# Fitting a nanobody to a polar sheet on a DUF3244 protein

How does a binder grip a surface made largely of side chains that are comfortable in water? Our target, a DUF3244 domain-containing protein, offers strands lined with threonine, serine and amides, loops bearing acidic residues, and scattered hydrophobic side chains. Any polar group we bury gives up water and needs a well-placed partner in return.

Here is the target: MKTIKKLGNLILILTISLPCFAKKKVEFKGDFRKWIKTSTSEIPIHGWVEDNNKDLLLEFSTNLGTVQVTVTNSEGEIVYNQSIVTKPSVVISLDEEIREGATVSITDGKNLVYGEI

And here is the starting nanobody: QVQLQESGGGLVQAGGSLRLSCTTSGFTISKFFLSWFRQAPGEEREFVGEIQGSSGFTRYADSVKGRFTISRDNAKNTFYLQMNSLKTEDTAVYYCARLIHGVAGHRVTEGYDPWGQGTQVTVSS

The structures and the effects on binding that follow all come from prediction, and none is measured. Numbering is sequential along each chain, with no antibody scheme applied.

At the start, the binder's CDR1 residues K31, F32 and F33 lie against target T70, T72 and G76 through I78. In CDR2, Q52 and S54 hydrogen-bond to target N81, while in CDR3, V103 and H106 meet target Y114. Each trial is compared with the current lead, the best design up to that point.

## F57->L

We begin in CDR2 with F57->L, and the ranking stays about the same. The phenylalanine has no stable partner in this pose, and leucine only grazes target Q68, so there seems to be little to lose or gain. The starting design remains the current lead.

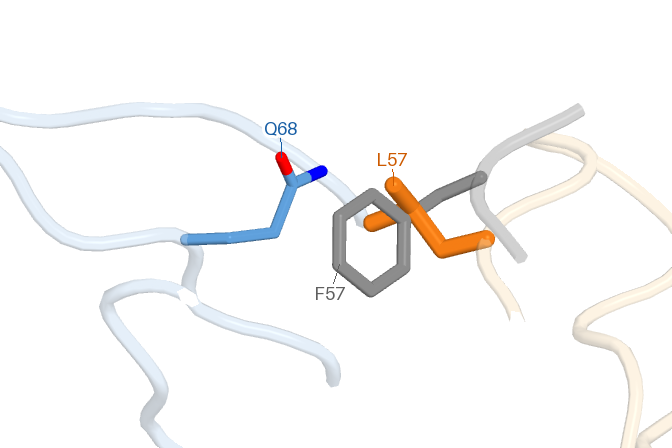
F57->L near target Q68, with the old side chain in gray, the new one in orange and target residues in blue. Here and below, any dashes link polar atoms that lie close in one sampled model; the text follows the consensus of the predictions, so the two can differ.

## S55->Y and H106->I

Pairing S55->Y in CDR2 with H106->I in CDR3 sends computed binding down. Beforehand, binder S55 brushes target N81, while H106 rests on target Y114 and hydrogen-bonds to it. The variant cannot be placed reliably. Isoleucine's side chain cannot make that bond, and tyrosine may crowd CDR2, but we cannot separate the effects. Neither mutation is kept.

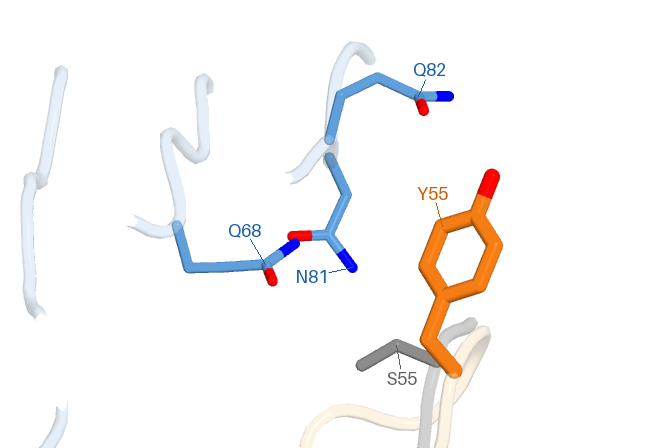
S55->Y with target Q68, N81 and Q82.

## Q52->N

With Q52->N in CDR2, the design ranks far better. Glutamine hydrogen-bonds to target N81, whereas asparagine bonds to both N81 and T70. Nearby, binder S54 now settles against target I78.

The amide is the same, on a side chain one methylene shorter. That shorter reach probably positions it between the target's polar groups and lets the loop sit more snugly. This variant becomes the current lead.

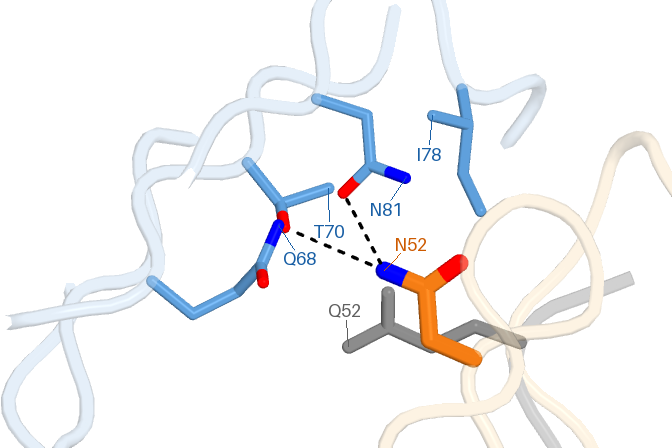
Q52->N among target Q68, T70, I78 and N81.

## H101->N and V103->I

In CDR3, H101->N and V103->I together raise computed binding. Binder H101 only skims target S74, and asparagine finds no lasting contact. Valine at 103 lies on target L112 and Y114; isoleucine instead meets T103 and E116, with a backbone hydrogen bond to K29. Elsewhere, binder F57 gains contact with target D108, and binder H106 with target L112.

These scattered changes suggest that the binder settles differently, though neither mutation can claim the credit alone. Both are carried forward.

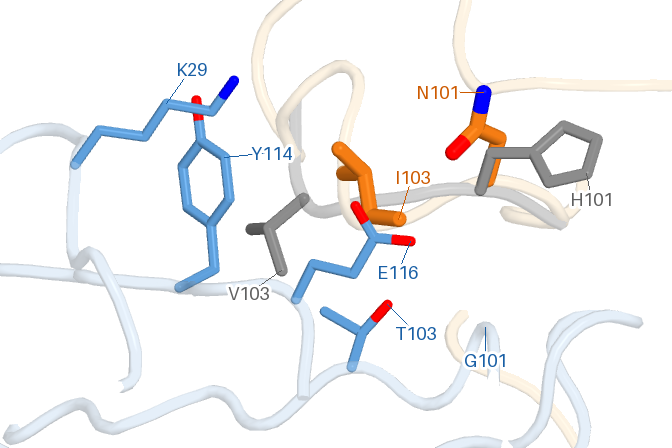
V103->I and H101->N near target K29, T103, Y114 and E116, with the old binder laid onto the new pose.

## R59->T

The CDR2 mutation R59->T ranks worse. Arginine lies against target G109 and L112, while threonine makes no consistent contact, presumably because it is too short. Binder F57 also loses target D108, and I103 loses its backbone bond to target K29. Binder H106 leaves target L112, and both it and I103 move onto target Y114. We keep the arginine.

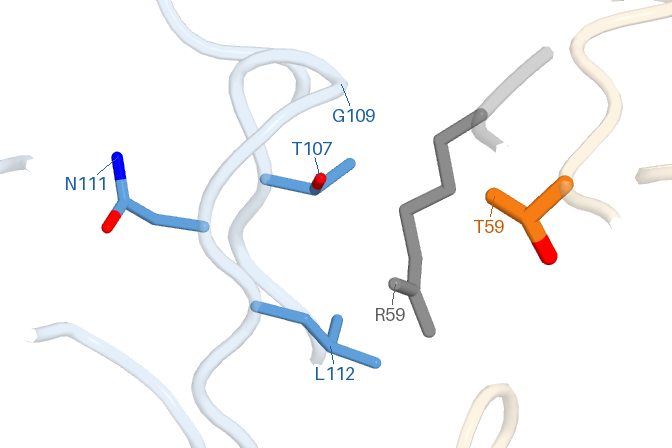
R59->T beside target T107, G109, N111 and L112.

## S55->G

Computed binding falls sharply with S55->G in CDR2. Serine makes only glancing contact with target Q68 and N81, yet the glycine variant has no dependable pose. Those contacts do not explain so large a loss. One possibility is that glycine loosens the loop that presents binder N52 and S54. The current lead stands.

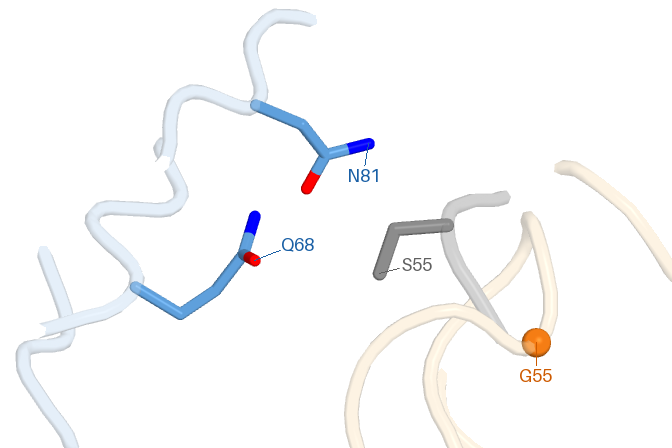
S55->G near target Q68 and N81, with the variant laid onto the earlier design's pose.

## F32->Y

Turning to CDR1, we find that F32->Y ranks worse. Either ring rests on target G76 and E77, so the local contacts offer no explanation. Farther away, binder F57 loses target D108, and binder H106 trades target L112 for Y114. The added hydroxyl may nudge the pose of this particular design. Phenylalanine stays.

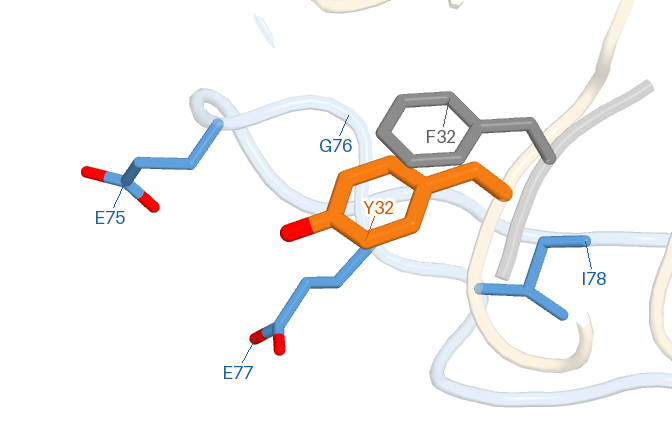
F32->Y alongside target E75, G76, E77 and I78.

## F57->S and I100->L

Combining F57->S in CDR2 with I100->L in CDR3 gives a design that ranks far worse. By now, binder F57 covers target T107, D108 and G109, whereas serine merely grazes Q68. Binder position 100 touches the target loop around E75 and G76 only lightly with either residue. The backbone bond from binder I103 to target K29 also disappears, as does the contact of H106 with target L112.

Losing the ring is a plausible cause, since the harmless F57->L came in a pose where it was unengaged. Still, I100->L may contribute, and both mutations are dropped.

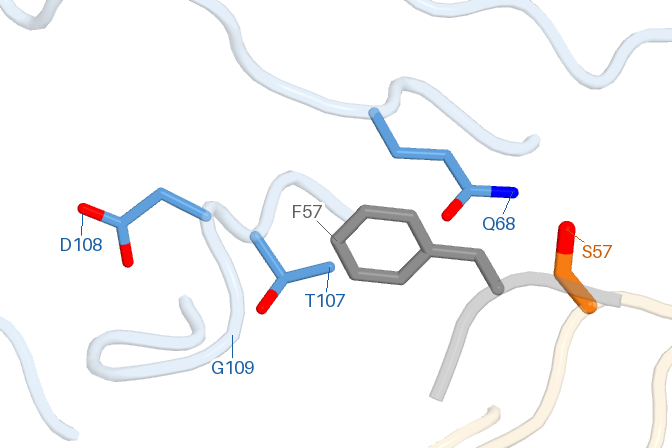
F57->S with target Q68, T107, D108 and G109.

## G102->R

G102->R in CDR3 lifts computed binding by a wide margin. Glycine hardly reaches target T103 and Y114. Arginine hydrogen-bonds to target S105 and lies along L112 and Y114. It appears to suit this mixed patch by offering a hydrocarbon stem to the hydrophobic residues and a polar tip to the serine.

The rest of the loop adjusts. Binder I100 gains target E75, while I103 picks up target Y114 and G115 and gives up T103 and the bond to K29. Binder H106 leaves target L112. This design becomes the current lead.

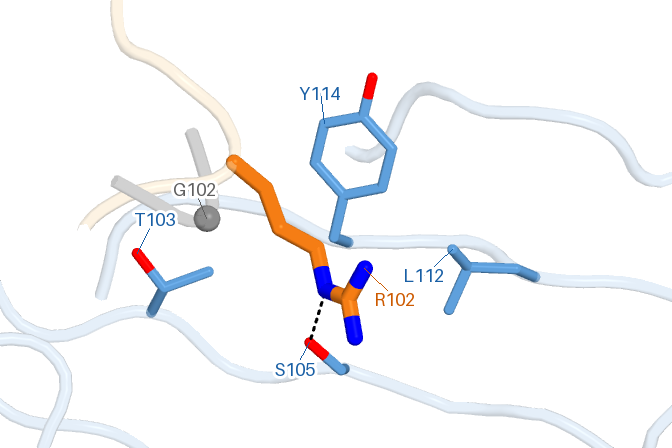
G102->R among target T103, S105, L112 and Y114.

## I103->T

Next door, I103->T leaves the ranking essentially unchanged. Isoleucine contacts target Y114, G115 and E116, and threonine retains Y114 and E116. Both side chains branch at the beta carbon, so shape may matter more here than hydrophobicity. Isoleucine is retained.

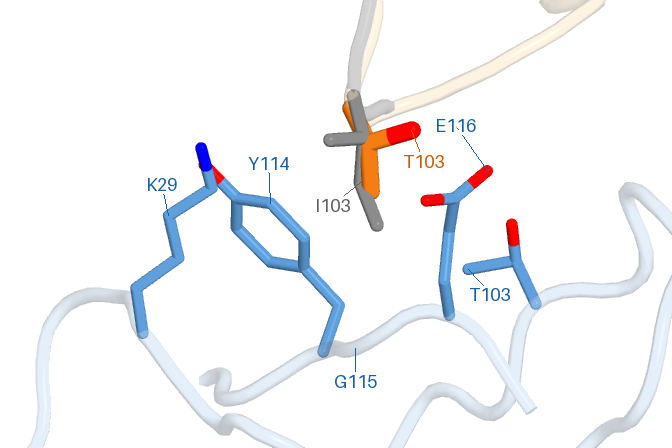
I103->T near target K29, T103, Y114, G115 and E116.

## S55->Q

Back in CDR2, S55->Q ranks about level with the current lead. Glutamine rests against target N81, which serine only brushes, but binder N52 loses its hydrogen bond to target T70. The gain and loss may cancel. We keep serine, although the position apparently has room for more.

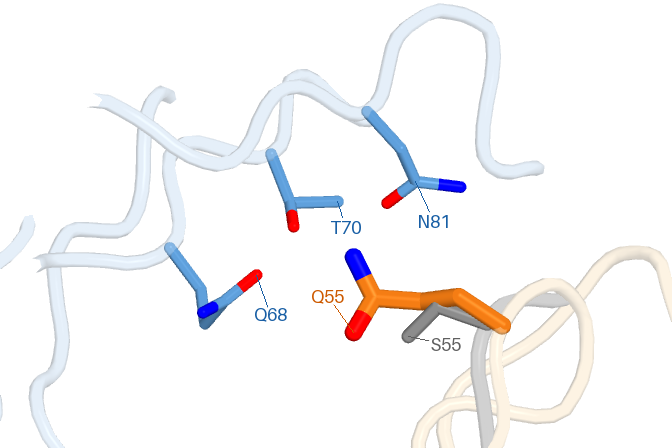
S55->Q beside target Q68, T70 and N81.

## I103->V

Restoring the starting residue with I103->V makes little difference to computed binding. Valine keeps target Y114 and contacts K29 in place of G115 and E116. Isoleucine's extra carbon thus seems dispensable with binder R102 present, though that does not settle its role in the earlier paired mutation. The current lead is unchanged.

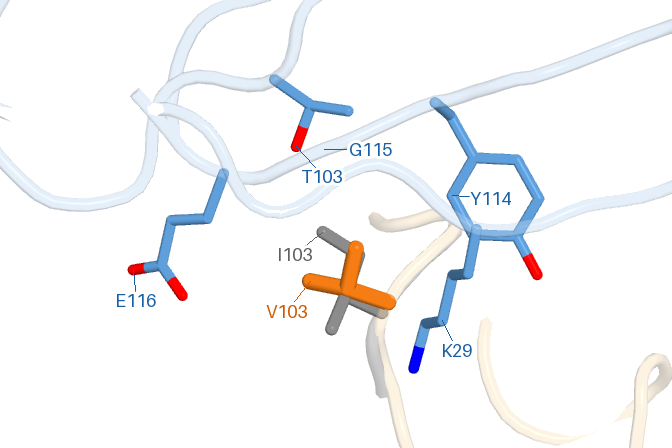
I103->V with target K29, T103, Y114, G115 and E116.

## F33->I

The ranking holds steady with F33->I in CDR1. Phenylalanine spans target T70, T72 and I78, while isoleucine reaches only I78. Perhaps that hydrophobic contact supplies most of what this position contributes. The mutation is not carried forward.

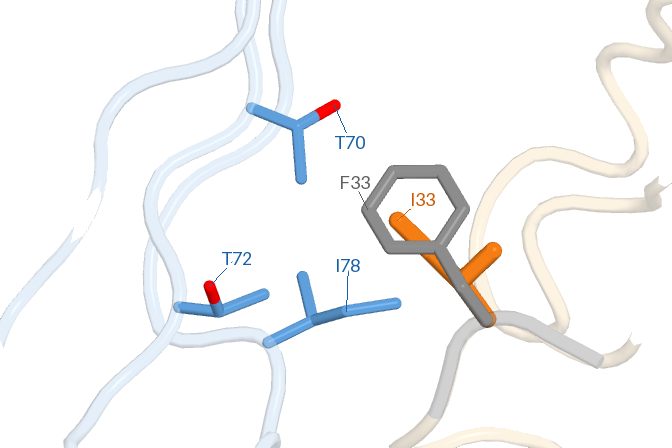
F33->I facing target T70, T72 and I78.

## K31->Y and R59->I

When K31->Y in CDR1 accompanies R59->I in CDR2, computed binding drops steeply. In the current lead, K31 hydrogen-bonds backbone to backbone with target I78, and R59 lies on target G109 and L112. The variant's placement is too uncertain to read contacts from. The loss agrees with R59->T, another short, branched replacement, but tyrosine could share the blame. Both are set aside.

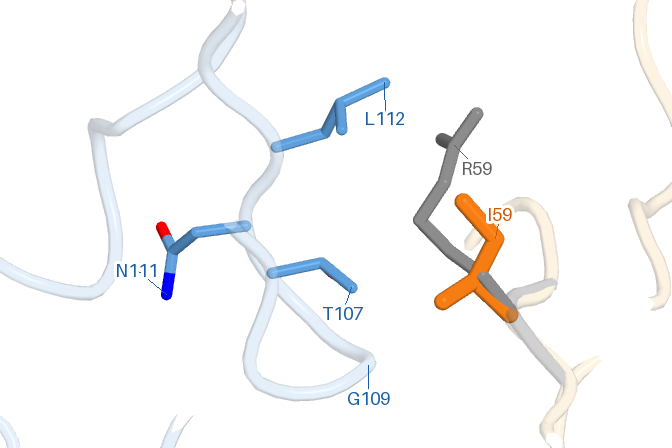
R59->I near target T107, G109, N111 and L112, with the variant laid onto the earlier design's pose.

## F32->Y with R102 present

On the current lead, F32->Y ranks about the same. Again, both rings sit on target G76 and E77, and this time no contacts shift elsewhere. The earlier penalty therefore seems to depend on the surrounding design. We stay with phenylalanine.

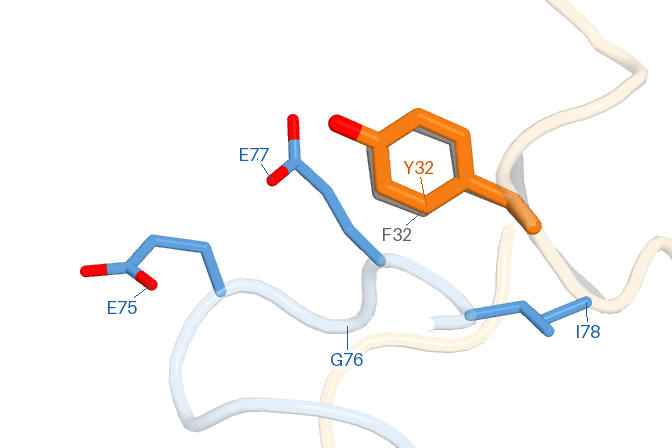
F32->Y next to target E75, G76, E77 and I78.

## Q52->N, H101->N, G102->R and V103->I together

The best design overall is the one produced by the G102->R trial. It carries these four mutations, ranks far better than the start and has a confidently predicted interface.

Its sequence is: QVQLQESGGGLVQAGGSLRLSCTTSGFTISKFFLSWFRQAPGEEREFVGEINGSSGFTRYADSVKGRFTISRDNAKNTFYLQMNSLKTEDTAVYYCARLINRIAGHRVTEGYDPWGQGTQVTVSS

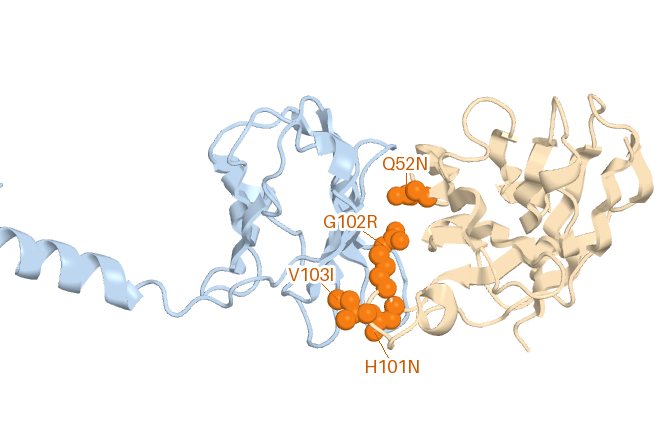
The whole final complex, with the target in pale blue, the binder in pale orange and side chains that differ from the start as orange spheres.

So what does this target want? Most clearly, the predictions favor polar side chains of fitting length: a short amide at binder position 52 to bridge target T70 and N81, and arginine at binder position 102 to reach target S105 while covering L112 and Y114.

Around these, the modelled interface uses an aromatic F57 against target Q68 and T107 through G109, a long R59 against target G109 and L112, and a small S54 bonded to target N81. In CDR1, the K31 backbone and the F33 side chain meet target I78, and the F32 ring covers target G76 and E77. Framework D62 forms a salt bridge with target K34, although the like charge of binder K65 sits close by; neither position is tested here.

The predictions tolerate isoleucine, valine or threonine at binder position 103, isoleucine at 33 and glutamine at 55. They disfavor glycine at 55 and a short, branched residue at 59, and they give no reason to choose tyrosine at 32. On the weaker evidence of paired mutations, they also favor keeping the ring at 57 once it lies against the target.